Designing a nanobody against 8-oxo-dGTP diphosphatase

The target is 8-oxo-dGTP diphosphatase from a Gammaproteobacteria bacterium: MNINEKFLQVVIGIIGNSKGEFLLSTRHTKPIYNDYLEFPGGKVKSSETNEDALIRELREEITISAEEFYAMDSIVYQYDNLDVELHPYRVISYSGKPVANEEEDIIWVSKKCLEEKKILPGSVAVIYDLLS

The starting nanobody, numbered sequentially along the chain: QVQLQESGGGLVQAGGSLRLSCAASGTIVSDAGNGWYRQAPGKQREWVAGIVGDGTKLYADFVKGRFTISRDNAKNTVFLQMNSLKPEDTAVYYCNRHERPRKRDDNPWGKGTQVTVSS

Here is the predicted structure of the unmutated complex.
């Protein structure tokens, strides 16, 4: 069924505010990436589209209903034991107020602070594309 | 026509340093994002570092603290200073640019410059 078995399919939401900050979440899991920040998102299920996954993940993780968004170029990132195809979406509008639903915190990060933070490596390439 | 030319590669022992250059013509390096990428045998091309139009520098985690990207606007050139090189840094290194707003679907890749780090 899935011809993309080499690459785990992942969506992320790029959410900004009027101060030019971006919404990221803390990570409390995987030992290799402990304390890294990442954009909210998650794995795409075999029975859904990328857009369906984005909407589901943002509702589940940060309690928002994404309304208008567009796809950015996908990025393949090769971790030591897992290859990921990352599908970033720029979220233009949403309803709800971002509040973490899981065992993680959310923070708004300024452009300057992005240089100083530990960010999941695949997401750093997305930030480069976003800011370019 | 935008052209980007990589240079500065070579053979170096582990722990050594190299400085790569990306000379641009047909464009101004400060008008867009400029990134370094690498491709090792049997692997896909991966992003290494980038400098965006306002000078903000970003690095892949596997090179942070060892590599430094910089830009010389007078020479219209982007550099990658690579220190503390390891055998796993062996790859062909490419530079490319990313314009905002996106005006081209792709920028062609150059020939790159070979970096070989021996043990």
């Amino acid at each position: 069924m899935n011809i993309n078995e080499k690459f785990l399919q992942v969506v992320i939401g790029i959410i900004g505010n009027s101060k030019g900050e971006f919404l990221l979440s803390t990570r409390h899991t995987k030992p290799i990436y402990n304390d890294y920040l990442e954009f909210p998102g998650g794995k795409v299920k075999s029975s859904e589209t990328n857009e369906d996954a984005l909407i589901r993940e943002l509702r589940e993780e940060i309690t928002i209903s994404a309304e208008e968004f567009y796809a950015m170029d996908s990025i393949v990132y090769q971790y030591d034991n897992l290859d990921v195809e990352l599908h970033p979406y720029r979220v233009i509008s949403y309803s709800g107020k971002p509040v973490a639903n899981e065992e993680e915190d959310i923070i708004w990060v300024s452009k300057k602070c992005l240089e100083e933070k530990k960010i999941l490596p695949g997401s750093v390439a997305v930030i480069y594309d976003l800011l370019s | 026509q935008v052209q980007l030319q990589e240079s500065g590669g070579g053979l170096v022992q582990a722990g050594g340093s190299l400085r790569l250059s990306c000379a641009a013509s047909g464009t101004i390096v400060s008008d867009a994002g400029n990134g370094w990428y690498r491709q090792a045998p049997g692997k896909q091309r991966e992003w290494v570092a980038g400098i965006v139009g306002d000078g903000t520098k970003l690095y892949a985690d596997f090179v942070k603290g060892r590599f430094t990207i910089s830009r010389d606007n007078a020479k219209n050139t982007v550099f990658l200073q690579m220190n503390s090189l390891k055998p796993e840094d062996t790859a062909v290194y490419y530079c490319n640019r990313h314009e905002r707003p996106r005006k081209r679907d792709d920028n062609p890749w150059g020939k790159g410059t070979q970096v070989t780090v021996s043990s």

All structures and outcomes here are computer predictions, untested by experiment.

1. The first variant combines Asn34Tyr in the nanobody's CDR1 with Val52Met and Tyr59Phe in CDR2. Asn34 makes a backbone hydrogen bond to target Tyr128, Val52 rests against target Tyr128, Leu131 and Ser132, and Tyr59 grazes target Val124. The result is a predicted loss, with no reliable binding pose. Larger side chains at 34 and 52 may crowd the surface around Tyr128, but no single mutation can be blamed.

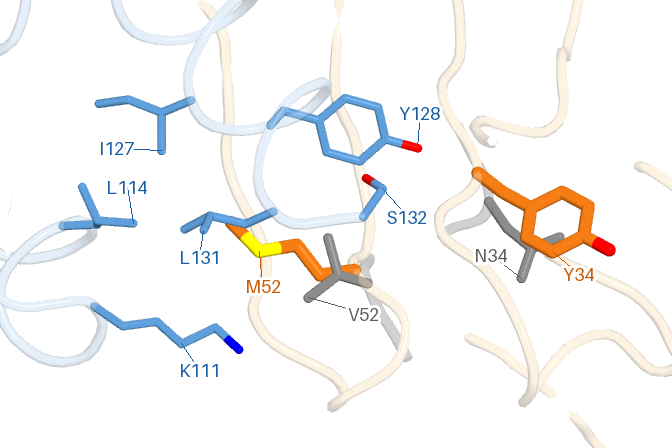
Val52Met and Asn34Tyr near target Ile127, Tyr128, Leu131 and Ser132, with old side chains in gray, new ones in orange and target residues in blue. These views use one predicted model apiece and draw its polar contacts as dashes; the text counts only contacts that most of the models share.

2. Gly35Leu, Thr56Arg and Arg102Ser touch all three CDRs. Gly35 hydrogen-bonds through the backbone to target Tyr128, Thr56 leans on target Glu115, and Arg102 forms a salt bridge with target Asp73. This variant is expected to be a weaker binder, and its placement is uncertain. Leucine may not fit where glycine approaches Tyr128, though the other mutations could also contribute.

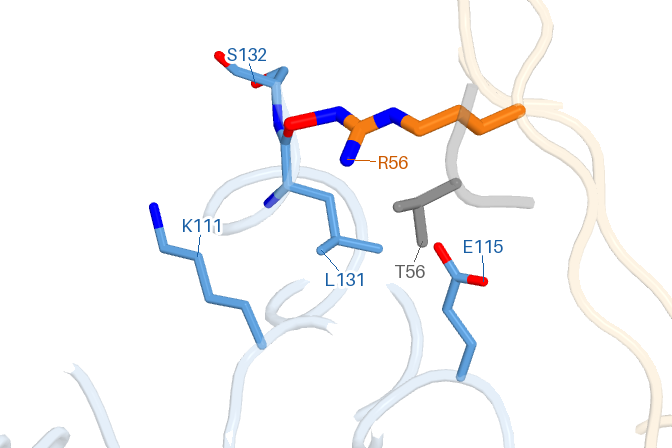
Thr56Arg with target Lys111, Glu115, Leu131 and Ser132.

3. Next come Gly50Ser, Tyr59Phe and Arg100Lys. In CDR2, Gly50 and Tyr59 brush target Tyr128 and Val124 respectively. Arg100, in CDR3, touches target Ser132 and hydrogen-bonds to its backbone and that of Leu130. The predicted effect is negative, and no convincing pose emerges. Serine may take up scarce room, or the shorter lysine may miss those bonds.

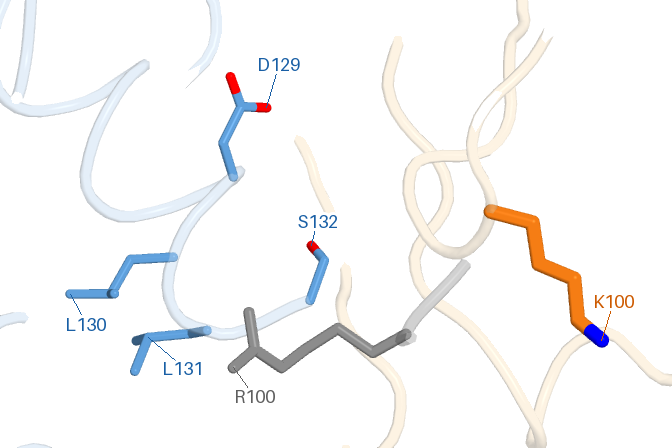
Arg100Lys, overlaid on the earlier pose, with target Asp129, Leu130, Leu131 and Ser132.

4. Asn34Phe, His98Asn and Arg102Leu alter the residue with a backbone bond to target Tyr128, a CDR3 histidine, and the arginine paired with target Asp73. His98 lies against target Tyr128, Asp129 and Ser132 and hydrogen-bonds to the Asp129 backbone. The variant is predicted to bind more weakly, so the starting design remains the current lead. There is no dependable pose to explain why, although both variants with an aromatic ring at 34 have lost ground.

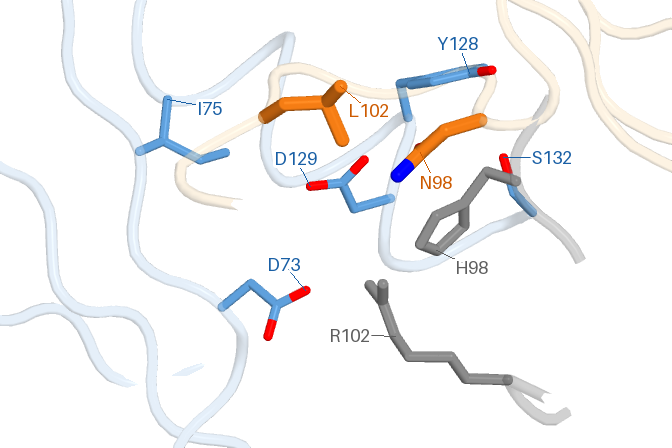
His98Asn and Arg102Leu, overlaid on the earlier pose, with target Asp73, Tyr128, Asp129 and Ser132.

5. His98Arg, on its own, replaces that same histidine beside target Tyr128, Asp129 and Ser132. It brings a predicted gain and becomes the current lead. Arg98 still touches Tyr128 and forms salt bridges with target Asp73 and Asp129. Elsewhere, framework Lys43 gains a hydrogen bond to target Gln78, while Arg100 loses its bond to the Ser132 backbone. A long, reliably positive side chain probably suits this acidic patch better than a mostly neutral histidine.

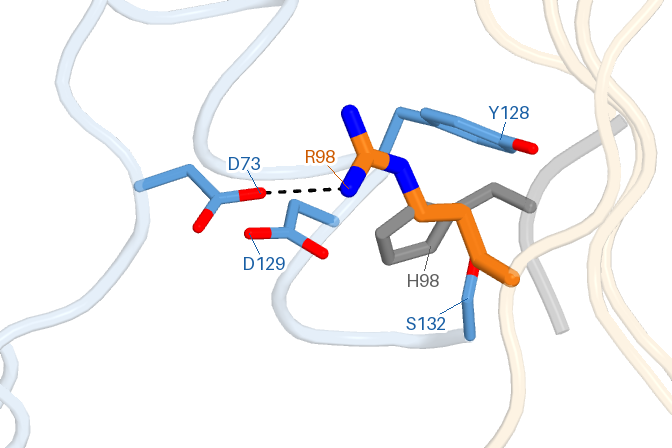
His98Arg with target Asp73, Tyr128, Asp129 and Ser132.

6. This variant adds Gly33Ala, Val52Ile and Pro101Gly. Gly33 in CDR1 skims target Tyr128 and Ser132, Val52 contacts both along with Leu131, and Pro101 in CDR3 has no lasting contact. Predicted binding is essentially unchanged, and the current lead stays. Ala33 sits more snugly against Tyr128 and Ser132, and the nanobody's Arg104 reaches target Asp73 and Asp129, but Ile52 lets go of Ser132. These shifts may cancel out.

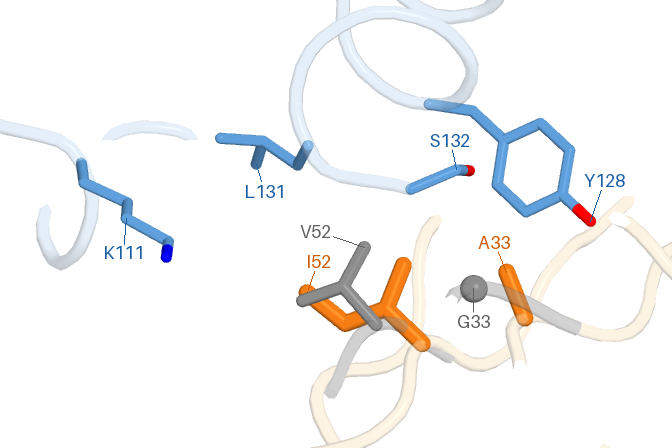
Val52Ile and Gly33Ala with target Lys111, Tyr128, Leu131 and Ser132.

7. Gly50Tyr puts an aromatic ring where glycine makes only glancing contact with target Tyr128. The predicted loss is large, and the nanobody has no trustworthy pose. The likely explanation is that the absence of a side chain at 50 leaves room for the target's own tyrosine. A light contact need not mean spare space.

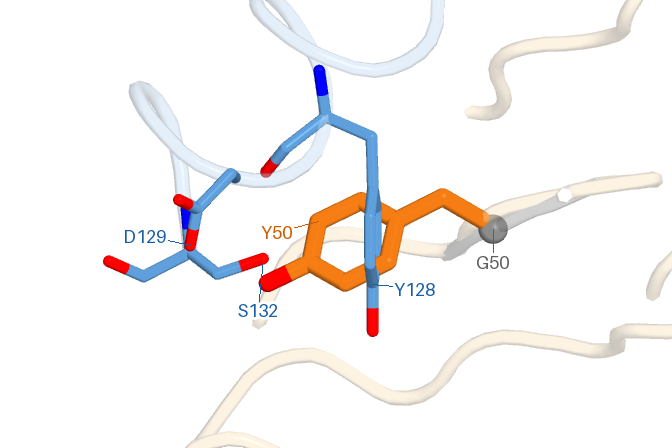
Gly50Tyr, overlaid on the earlier pose, with target Tyr128, Asp129 and Ser132.

8. Arg100Leu replaces the CDR3 arginine that now simply rests on target Ser132. The predicted effect is negative. Leu100 hardly reaches the serine, and the nanobody's Val52 loses contact with it too. A long, positive side chain may be more at home than a hydrophobic one at this polar end of the target chain.

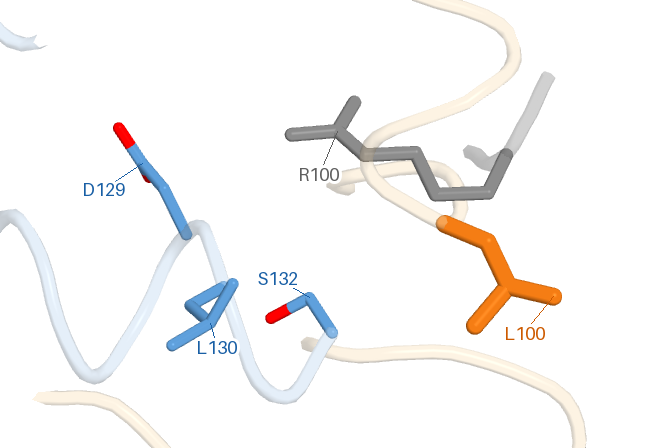
Arg100Leu with target Asp129, Leu130 and Ser132.

9. Tyr59Arg changes a CDR2 residue that only brushes target Val124. The variant is expected to be a weaker binder. Arg59 makes the same faint contact, while Val52 slips off target Ser132. The contacts explain little here, and the tyrosine may instead help support the nanobody's own structure.

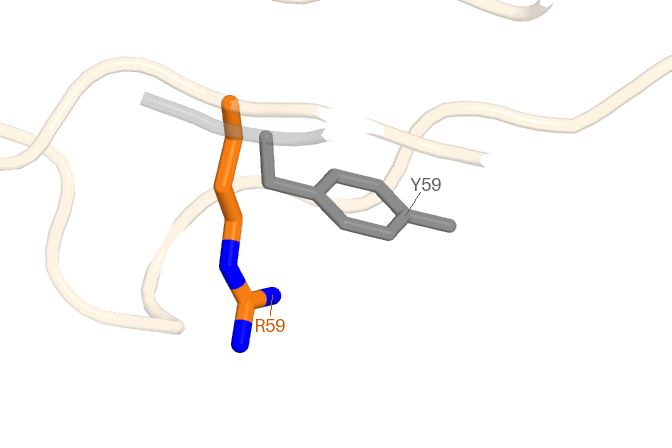
Tyr59Arg, with no target residue near enough to show.

10. Gly33Ala and Arg100Lys return, joined by Asp54Ser in CDR2. Gly33 skims target Tyr128 and Ser132, Arg100 rests on Ser132, and Asp54 has no stable contact in the current lead. The trio is predicted to bind more tightly and is carried forward. Ala33 nestles against Tyr128 and Ser132, Ser54 hydrogen-bonds to target Glu115, and Lys100 only grazes Ser132. Arg98 trades its salt bridge with target Asp73 for a hydrogen bond to Ser132. The nanobody's Asp61 picks up target Tyr77, while Lys43 and Val52 release target Gln78 and Ser132 respectively. Swapping a negative charge for a hydroxyl near Glu115 plausibly helps, but that mutation is not tested alone.

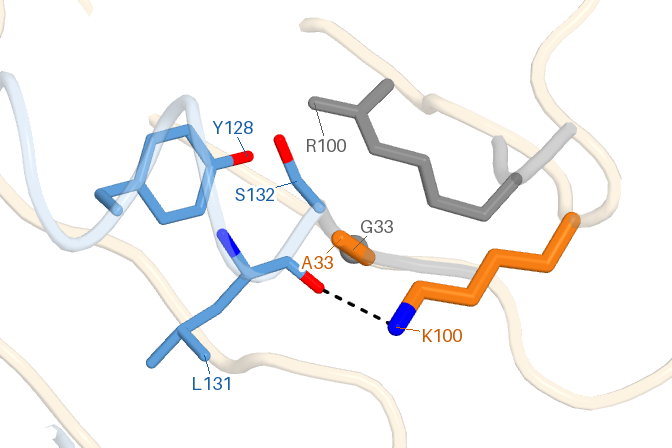
Arg100Lys and Gly33Ala with target Tyr128, Leu131 and Ser132, the old binder overlaid on the new pose.

11. Val52Ile, now alone, adds one carbon to a side chain touching target Tyr128 and Leu131. The prediction hardly moves, so the current lead keeps valine. Ile52 retains both contacts and extends to target Glu115. The site seems to accept the extra bulk without rewarding it.

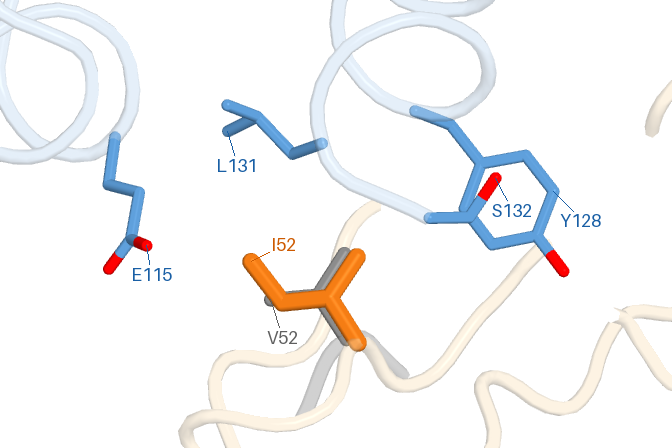
Val52Ile with target Glu115, Tyr128, Leu131 and Ser132.

12. Ile28Asp and Asp31Ser, at CDR1 positions with no persistent target contact, accompany Leu58Phe in CDR2. Leu58 lies on a hydrophobic patch of target Val124, Ile127 and Tyr128. Together they give a predicted loss. Phe58 keeps those neighbors and adds target Glu115 and Leu131, but Arg98 loses its hydrogen bond to target Ser132. The ring may nudge the pose, or the CDR1 mutations may unsettle their loop.

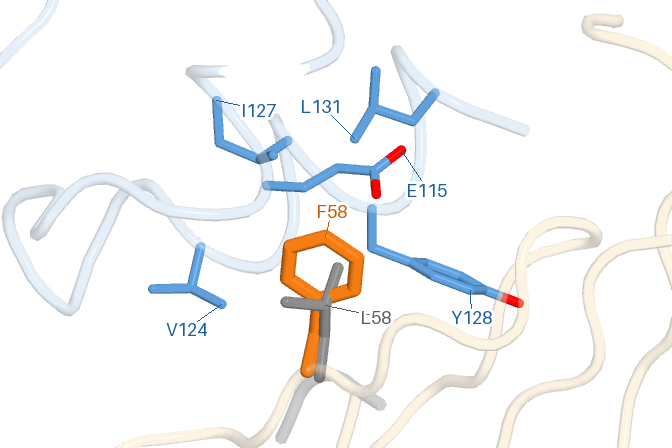
Leu58Phe with target Glu115, Val124, Ile127, Tyr128 and Leu131.

13. Here Leu58Phe, on that same patch, comes with Lys57Thr in CDR2 and Asp106Glu in CDR3, where neither old residue steadily touches the target. This combination is predicted to bind more weakly. Phe58 again spreads to target Glu115 and Leu131, and Arg98 again loses its bond to target Ser132. The repetition suggests that broader packing at 58 can come at a cost, though the companion mutations may matter too.

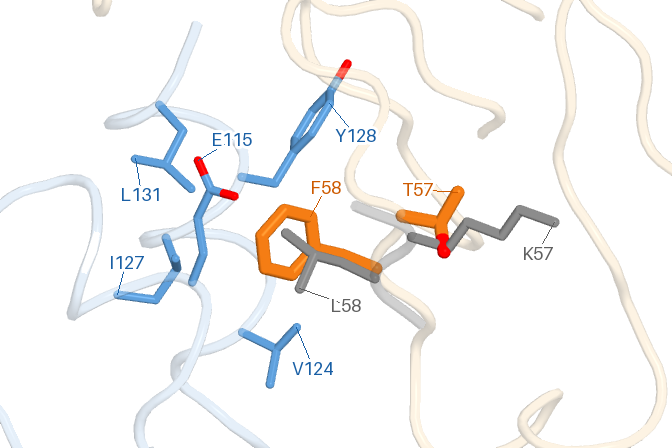
Leu58Phe and Lys57Thr, with target Glu115, Val124, Ile127, Tyr128 and Leu131.

14. Val52Ile, Leu58Phe and Pro101Gly now appear together. Val52 touches target Tyr128 and Leu131, Leu58 covers target Val124, Ile127 and Tyr128, and Pro101 makes no regular contact. The variant is expected to be a stronger binder and takes over as the current lead. Ile52 adds target Glu115 and Ser132, while Phe58 adds Leu131 without reaching Glu115. Arg98 keeps its bond to Ser132, Arg104 gains a salt bridge with target Asp129, and Asp61 leaves target Tyr77. Isoleucine may help seat the ring, and glycine may free CDR3, since Arg104 reaches Asp129 in both variants containing Pro101Gly. The credit belongs to the combination.

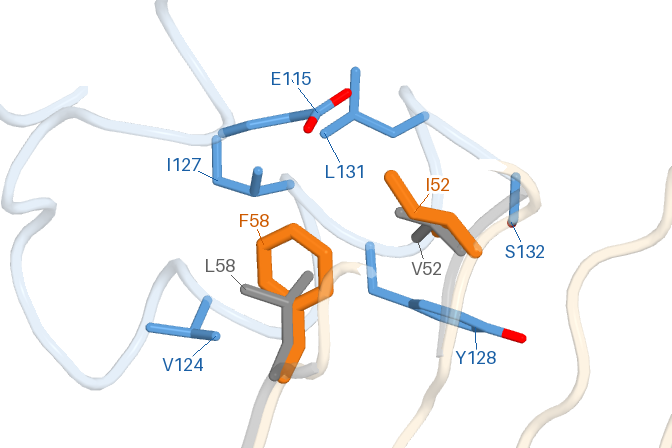
Leu58Phe and Val52Ile with target Glu115, Val124, Ile127, Tyr128, Leu131 and Ser132.

15. Gly50Val places a small branched side chain at the glycine that brushes target Tyr128. The predicted effect is strongly negative, with no credible pose. As tyrosine does likewise, and serine appears in another losing variant, there is probably little room for any side chain here.

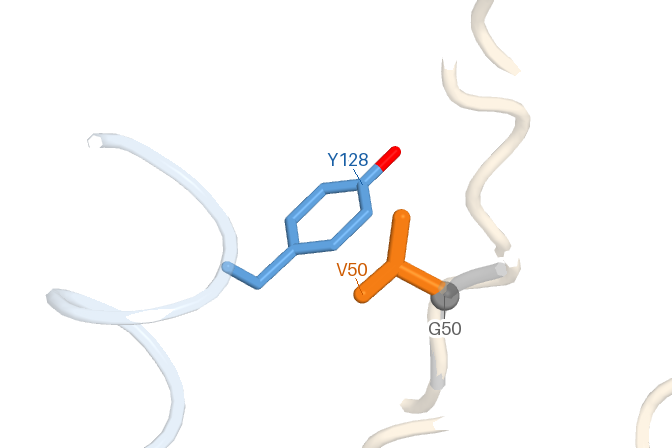
Gly50Val, overlaid on the earlier pose, with target Tyr128.

16. Arg102Leu replaces a CDR3 arginine that initially paired with target Asp73 but has no steady partner in the current lead. The predicted effect is neutral, and the mutation is not kept. Leu102 finds no partner either, which suggests that this position contributes little in the present pose.

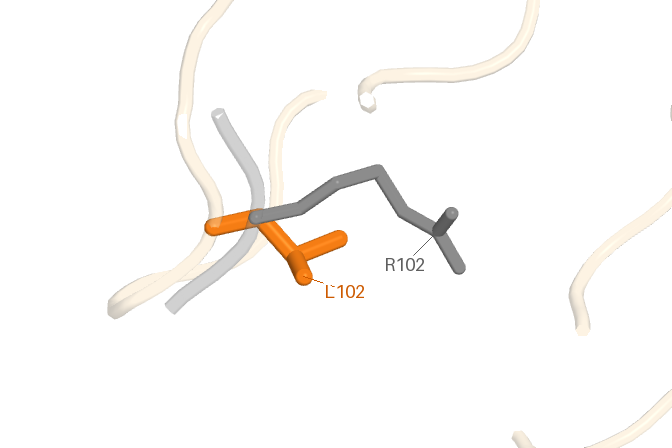
Arg102Leu, with no target residue close enough to draw.

The best design overall is variant 14, carrying Gly33Ala, Val52Ile, Asp54Ser, Leu58Phe, His98Arg, Arg100Lys and Pro101Gly. It is predicted to bind far more tightly than the starting nanobody, though confidence in its modelled interface is only moderate.

Its sequence is: QVQLQESGGGLVQAGGSLRLSCAASGTIVSDAANGWYRQAPGKQREWVAGIIGSGTKFYADFVKGRFTISRDNAKNTVFLQMNSLKPEDTAVYYCNRREKGRKRDDNPWGKGTQVTVSS

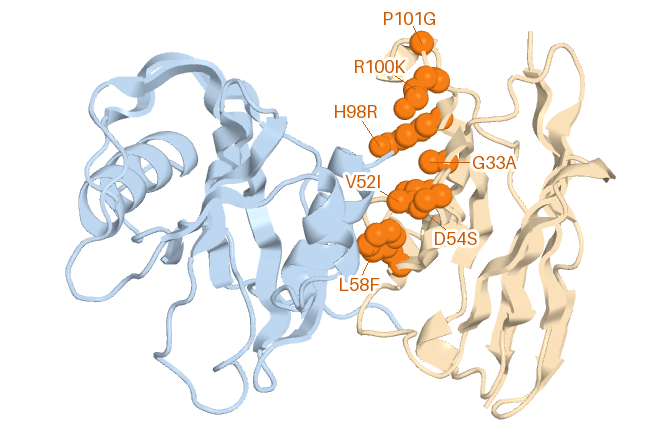
The whole final complex, with the target in pale blue, the nanobody in pale orange and the mutated side chains as orange spheres.

The predictions favor a binder that wraps around the target's C-terminal helix, centered on Tyr128. Nanobody Asn34 and Gly35 make backbone hydrogen bonds to that tyrosine, Ala33 rests against it, and Gly50 appears to leave it room. Hydrophobic side chains, framework Trp47 together with Ile52 and Phe58, cover target Val124, Ala125, Ile127, Tyr128 and Leu131, although Phe58 is favored only in the company of Ile52 and Gly101.

Around this core, the predictions favor positive charge facing target Asp129, supplied by Arg98, the clearest single gain, and by Arg104. Small hydroxyl side chains, Ser54 and Thr56, suit target Glu115, while framework Gln44 and Asp61 meet target Ser74 and Pro121 at the edges. Above all, the predictions argue against replacing Gly50. They also disfavor leucine at 100 and arginine at 59 and, on weaker evidence from combined mutations, bulky residues at 34 and 35.